The target was an AbrB family transcriptional regulator from Pseudomonas sp. TTU2014-080ASC, or possibly one domain of it. Its binding site lay mostly on strands and loops, where lysines stood beside a nonpolar surface of tryptophan, proline and aliphatic side chains.

Target sequence: MATPKWKPKLNRDGVVVPQCWVTDSGYTVARVFLPEPVLMITRPGGAEAFAYTPDAGEACALIVADLEACVAKDGVE

Starting nanobody: EVQLQESGGGLVQAGGSLRLSCAASGSTISDYSMGWYRQAPGKQREVVAVIDDDDDPYYVDSVKGRFTISRDNAKNTVYLQMNSLKPEDTAVYYCNVDSPSNVGGEEWGKGTLVTVSS

Structure prediction before any mutation:
Amino acid sequence: MATPKWKPKLNRDGVVVPQCWVTDSGYTVARVFLPEPVLMITRPGGAEAFAYTPDAGEACALIVADLEACVAKDGVE
Amino acid sequence: EVQLQESGGGLVQAGGSLRLSCAASGSTISDYSMGWYRQAPGKQREVVAVIDDDDDPYYVDSVKGRFTISRDNAKNTVYLQMNSLKPEDTAVYYCNVDSPSNVGGEEWGKGTLVTVSS
Repeated sequence: MATPKWKPKLNRDGVVVPQCWVTDSGYTVARVFLPEPVLMITRPGGAEAFAYTPDAGEACALIVADLEACVAKDGVE
Repeated sequence: EVQLQESGGGLVQAGGSLRLSCAASGSTISDYSMGWYRQAPGKQREVVAVIDDDDDPYYVDSVKGRFTISRDNAKNTVYLQMNSLKPEDTAVYYCNVDSPSNVGGEEWGKGTLVTVSS
């Protein structure tokens, strides 16, 4: 389950949130303008972005790397 | 280079039906999530329906039970069946790829106008 499948992000009302996607692992990817278009990546349940990238391939790589780091730390909880 | 061609829009009375088509050429769309979007005068563009690469459909509440998104991979075409049309469905309807790598304001198709009269 390493490579994400893109699904549209839904809000609490079941409405698709435009230019936002979720992965199977629960990460959110949103396209924002700063001022250039970039992808903003948020961890599952997170309120703040942990990474920004203009490239979807890099977004996938960042999510995979973060998952590995989270699994390594999960035993502390 | 992929080219998307929307068709099927027009003027229709409330309660009527229309079927929109999004024919792709130059590339196969079966590997992508595809979406229908609309923009009414004075409103922001909003998603209407999405069909993902597993053929799972997603809808907004305002069209659930009235609109159906589908895909015919053999024809490289996405459809939006619109039933029980209401005047608030009046908008320009757009087809586009729905993924992080391809979505941008400048990559939208030409759109097709749907006008629903009361």

Residues were numbered sequentially along each chain, without an antibody numbering scheme. All structures and effects on binding were computed, and none was measured.

In the starting model, the binder's CDR2 residues D52 and D54 formed salt bridges with target K7, while V50 and Y58 rested on target P8. In CDR3, P100 lay against target W6, W21, V29 and L39, and V103 touched target W21 and hydrogen-bonded through its backbone to target R31. Each candidate carried substitutions in the binder and was compared with the parent, the best design up to that point.

D98L+S99M changed two CDR3 residues that only grazed target W21, with D98 also brushing target P8. The pair seemed to diminish predicted affinity. No reliable pose emerged, so it was unclear which greasy side chain was at fault, and the parent was kept.

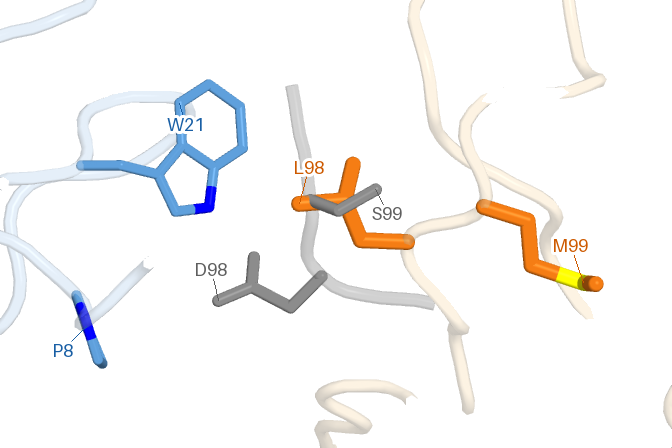
D98L+S99M is superposed on the parent near target P8 and W21, with old side chains gray, new ones orange and target residues blue. Here and below, any dashes link polar atoms that lie close in one sampled model; only those that persist from model to model count as bonds in the text.

S99D+G104F altered the same serine and a CDR3 glycine that hardly reached target R31. With both in place, the binder was predicted to bind better, and it became the parent. D99 lay against target W6, F104 covered target P37, V38, L39 and P54, and binder D61 met target V15. An aromatic ring could plausibly bury nonpolar surface that glycine left open, although the two substitutions were not separated.

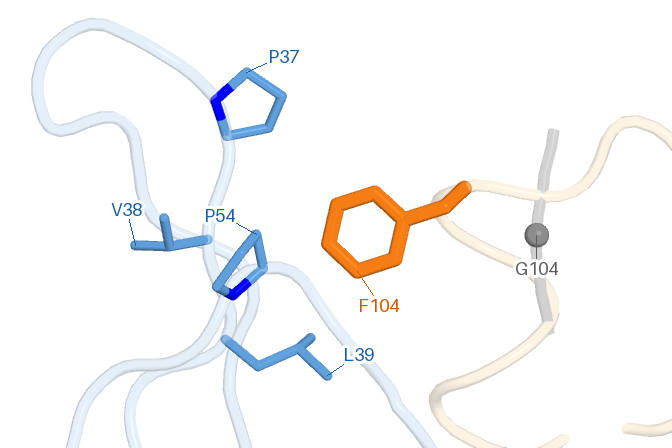
G104F is shown, with the designs superposed, beside target P37, V38, L39 and P54.

P100V replaced the proline seated among target W6, W21, V29 and L39. Next to the parent, this candidate bound worse in the prediction and was dropped. It could not be placed with confidence. Valine is similarly small and nonpolar, which suggested that proline's ring shape or its restraint of the backbone mattered.

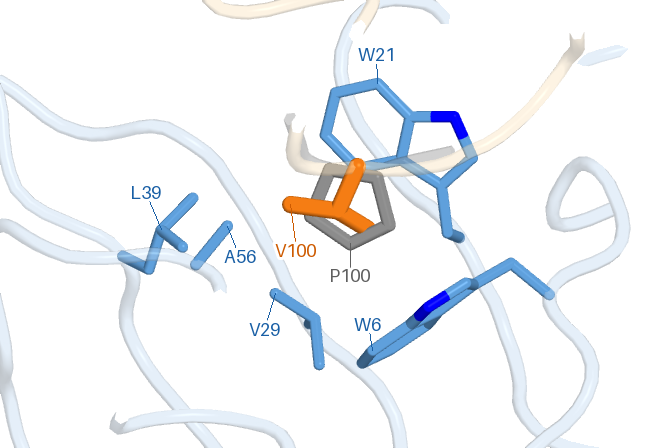
P100V is shown among target W6, W21, V29, L39 and A56.

Y59S+N102R changed a CDR2 tyrosine that skimmed target V15 and V16, and a CDR3 asparagine that skimmed target W21. The computed verdict was improved binding, and both were carried forward. S59 made a backbone-to-backbone hydrogen bond with target V16, whereas R102 found no lasting partner. Binder F104 gained contact with target Q19, W21 and R31, while D61, P100 and V103 let go of target V15, L39 and Q19, respectively. The smaller residue at 59 may have let the backbones approach, though its share of the gain was not isolated.

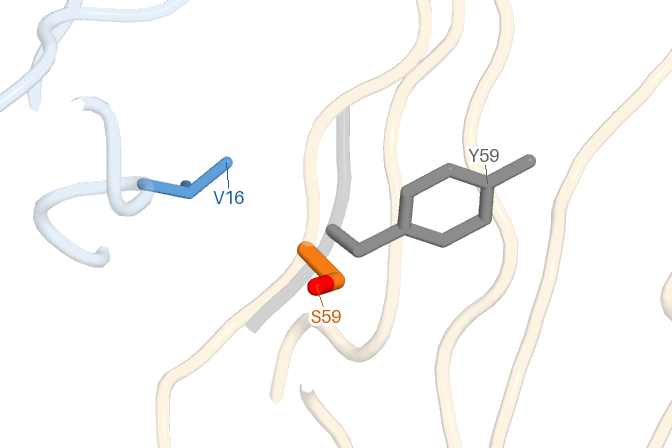
Y59S is shown beside target V16.

P100V was tried on this new parent, where the proline touched target W6 and W21. It appeared to lower predicted affinity and was not kept. Once more no dependable pose resulted, consistent with a need for proline's shape or rigidity.

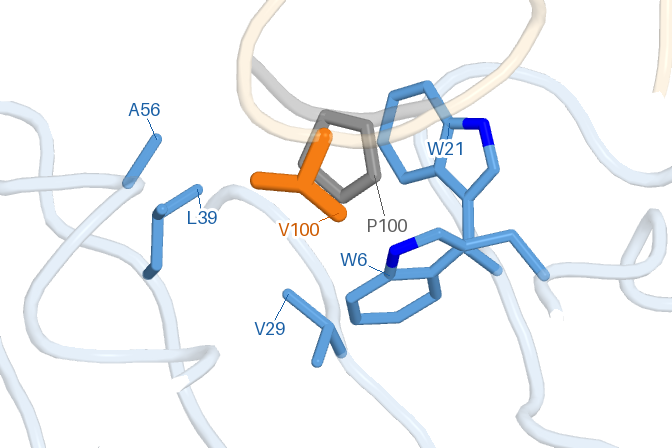
P100V is shown with target W6, W21, V29, L39 and A56.

Y58R+D99P replaced the tyrosine lying on target P8 and L10 and the aspartate against target W6. The resulting binder was expected to bind far worse and was set aside. No pose was trustworthy. Arginine might have been unwelcome near a lysine-rich stretch of the target, or a second consecutive proline might have distorted CDR3.

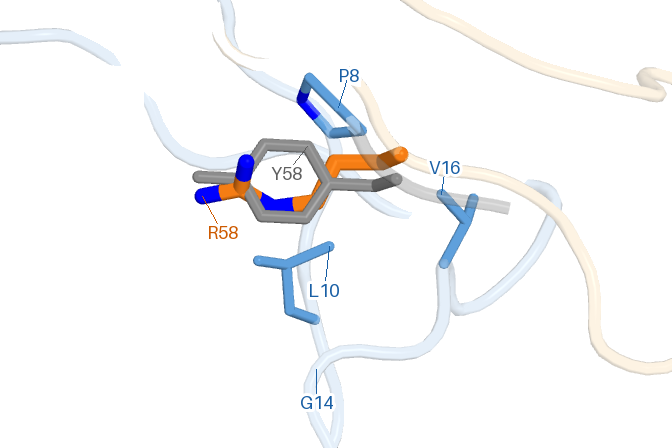
Y58R is shown near target P8, L10, G14 and V16.

Y58D+D98Y changed that tyrosine along with D98, which by now lay against target W21 and hydrogen-bonded to it through both backbone and side chain. Compared with the parent, modelled binding was much weaker, and the candidate was discarded. Its position on the target was uncertain. A bulky ring at 98 probably could not reproduce the aspartate's bonding, but the charge at 58 could also have contributed.

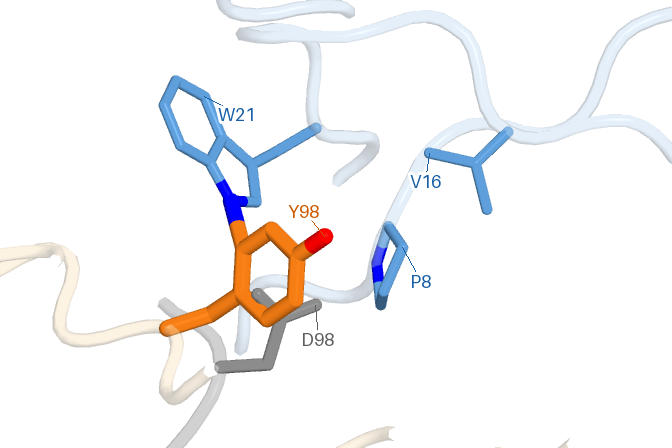
D98Y is shown near target P8, V16 and W21.

Y58E+P100R put charged residues in place of the rings that contacted target P8 and L10, and target W6 and W21, respectively. The prediction was sharply reduced binding, so the parent stood. No convincing pose was found. Since even valine had been a poor replacement for P100, arginine was a likely culprit, leaving the glutamate's effect unknown.

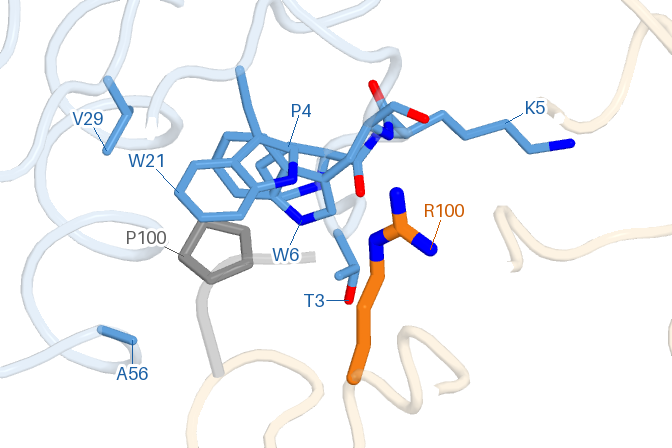
P100R is superposed on the parent near target T3, P4, K5, W6, W21, V29 and A56.

D98M+D99Y exchanged the aspartates at target W21 and W6 for larger, more hydrophobic residues. This seemed to cut predicted affinity severely, and neither was retained. The model offered no secure placement. Although tryptophans often welcome hydrophobic partners, this part of the loop may have needed compact, polar ones.

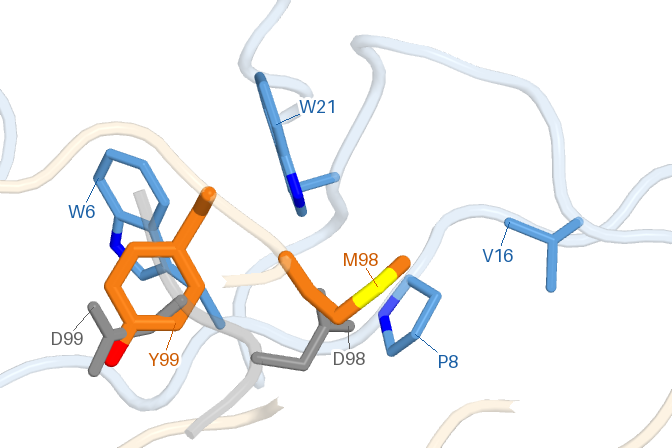
D98M+D99Y is shown with target W6, P8, V16 and W21.

Y58L+D98I placed aliphatic side chains where the tyrosine met target P8 and L10 and the aspartate bonded to target W21. With these, the binder was computed to bind far worse, and the parent remained. The pose was again unresolved. Isoleucine's side chain cannot hydrogen-bond, which fitted the pattern at 98 without clearing the leucine at 58.

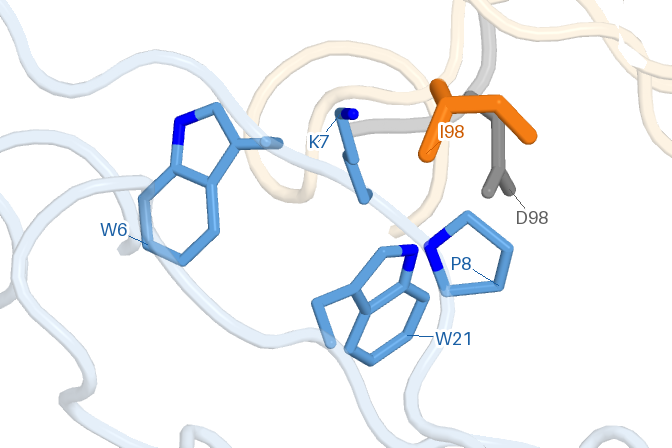
D98I is shown near target W6, K7, P8 and W21.

D99S restored the original serine at the position touching target W6. Against the parent, this candidate was predicted to bind far better, and it took the parent's place. S99 still touched W6, so the contacts did not explain the gain. A small, neutral residue may have been easier to bury beside the indole ring and the already charged D98. In hindsight, the earlier gain from S99D+G104F probably came from the phenylalanine.

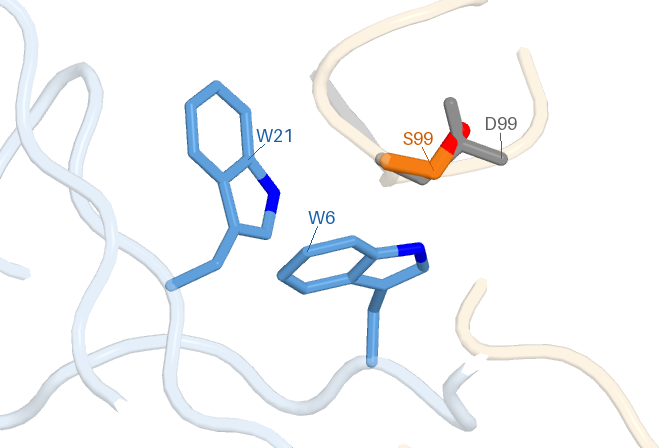
D99S is shown beside target W6 and W21.

D98N+S99N put amides in place of the aspartate bonded to target W21 and the serine on target W6. The computed outcome was greatly reduced binding, and the pair was rejected. N98 kept its packing and side-chain hydrogen bond with W21 but lacked the backbone bond. N99 still touched W6, while binder V47 lost target V16. Either the missing charge at 98 or the added bulk at 99 could have unsettled the fit.

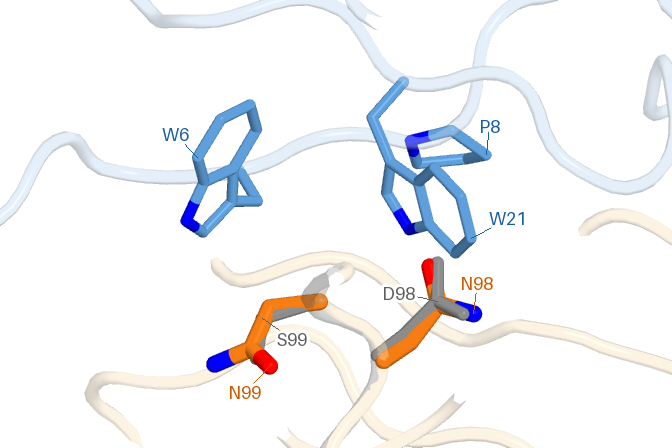
D98N+S99N is shown with target W6, P8 and W21.

S99D+F104Y changed the serine on target W6 and the phenylalanine spanning target Q19, W21, R31 and L39. Predicted affinity fell steeply, and the parent was kept. D99 stayed on W6, but Y104 held only R31, and binder V47 left target V16. The hydroxyl may have suited this partly nonpolar patch poorly, although undoing D99S could have explained the loss by itself.

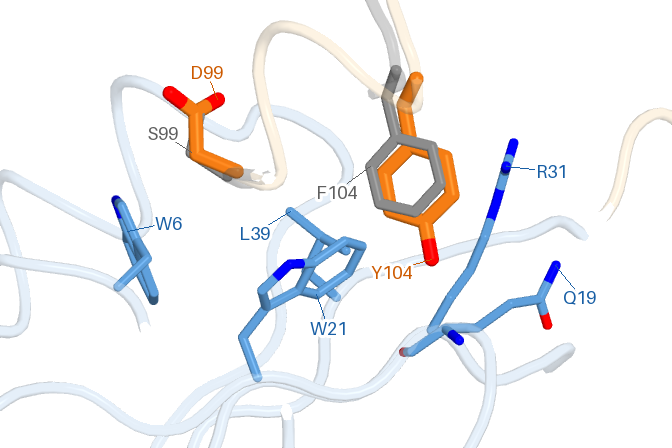
S99D+F104Y is shown with target W6, Q19, W21, R31 and L39.

S99V altered only the serine against target W6. With valine there, the binder was expected to bind much worse, and the substitution was dropped. V99 still touched W6, but neighboring D98 no longer packed against target W21. The branched side chain may have crowded the loop, suggesting that position 99 needed smallness as well as neutrality.

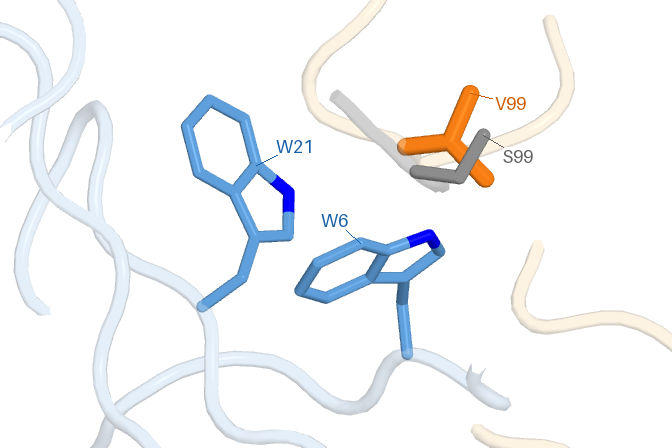
S99V is shown beside target W6 and W21.

Y58N replaced the tyrosine resting on target P8 and L10. Relative to the parent, the candidate bound better in the model and became the new parent. N58 gave up P8, kept L10 and hydrogen-bonded to the backbone of target G14. A short, neutral amide apparently suited the exposed backbone of this loop. The ring was therefore dispensable, and the earlier losses involving position 58 could have reflected the particular replacements or their accompanying substitutions.

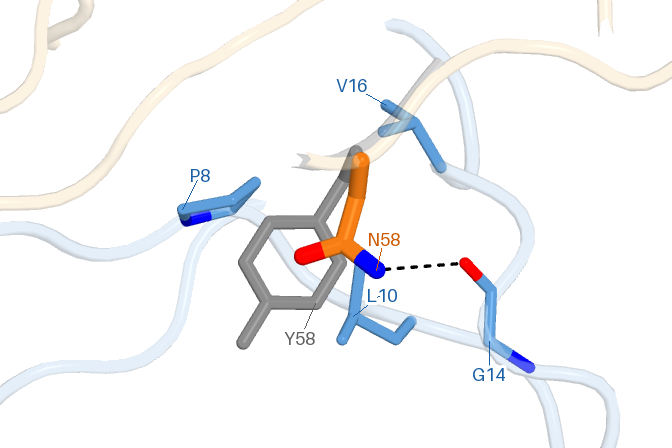
Y58N is shown with target P8, L10, G14 and V16.

D55G+S101A changed a CDR2 aspartate with no persistent target contact and a CDR3 serine that just brushed target A56. The modelled verdict was much poorer binding, and neither was adopted. Contacts at the two positions were unchanged. However, binder D98 lost its packing and backbone bond with target W21, F104 traded target Q19 for P37, and P100 gained target V29 and L39. These peripheral residues may have helped hold the loops in shape.

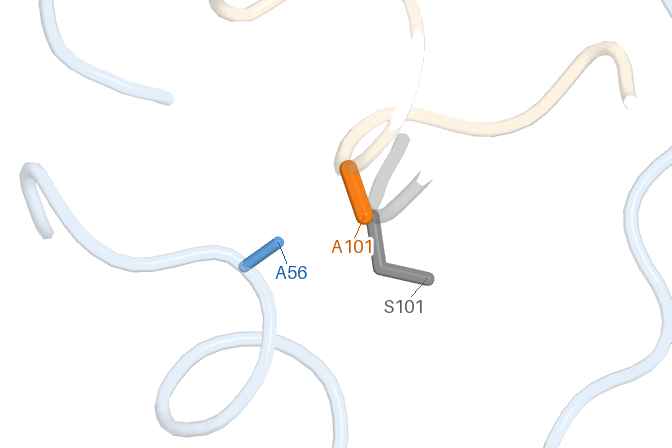
S101A is shown beside target A56.

S33M+V103F replaced a CDR1 serine hydrogen-bonded to the backbone of target W6 and the valine against target W21. The pair appeared to weaken predicted affinity greatly and was not kept. M33 lay on target W6, K7 and P8 without the hydrogen bond, and F103 had no stable contact. Binder D52 and P100 gained packing, but V47 lost target V16, F104 lost target Q19, and D98 lost its backbone bond to W21. The added bulk probably displaced better-matched interactions.

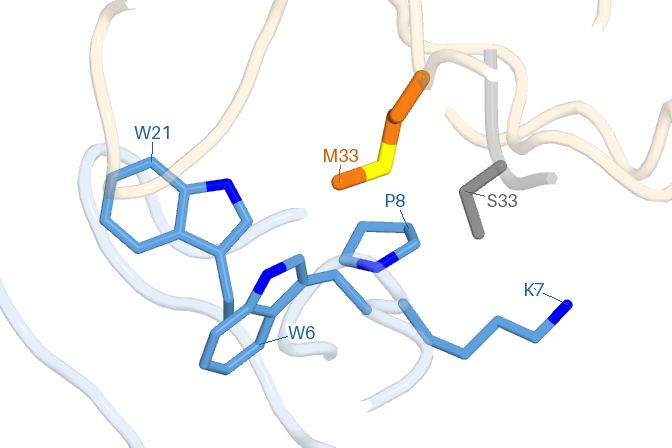
S33M is shown with target W6, K7, P8 and W21.

The best design overall carried Y58N+Y59S+N102R+G104F, with position 99 back at serine. It had a confidently modelled interface and was predicted to bind far better than the starting nanobody.

Final sequence: EVQLQESGGGLVQAGGSLRLSCAASGSTISDYSMGWYRQAPGKQREVVAVIDDDDDPNSVDSVKGRFTISRDNAKNTVYLQMNSLKPEDTAVYYCNVDSPSRVFGEEWGKGTLVTVSS

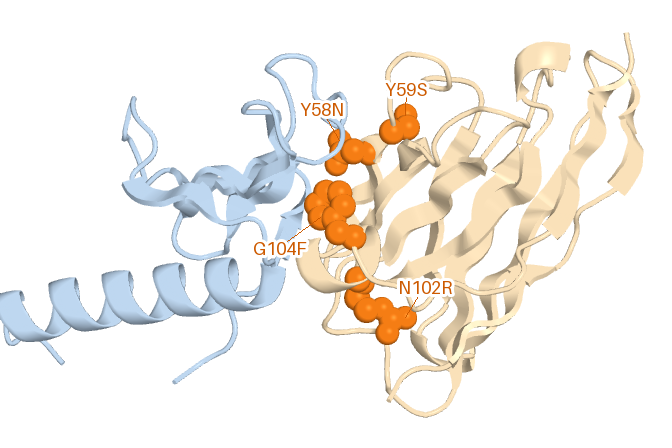
The final complex is shown with the target pale blue, the binder pale orange and the side chains that differ from the start as orange spheres.

The predictions favored a binder that fitted closely around the target's two site tryptophans. In CDR3, this meant aspartate at 98 to hydrogen-bond with W21, a small, neutral serine at 99 against W6, and proline at 100 against both. V103 added a compact contact with W21, and F104 spread a nonpolar ring across target Q19, W21, R31 and L39.

Elsewhere, the favored design met target K5 and K7 with the acidic binder residues D52, D53 and D54, and covered target P8, V16 and P18 with the binder's V47, V50 and V60. Its short polar residues S33, N58 and S59 bonded to the target backbone at W6, G14 and V16, respectively, with framework K64 reaching the backbone of target D13.

The predictions argued most directly against replacing P100 or placing charge or branching at 99. Every candidate that replaced D98 also fared worse, as did the one that enlarged 33 and 103 and the one that trimmed 55 and 101, although all of these involved paired substitutions. Added hydrophobic bulk appeared useful at the open patch by 104, but was disfavored where it cost the binder its hydrogen bonds to W6 and W21.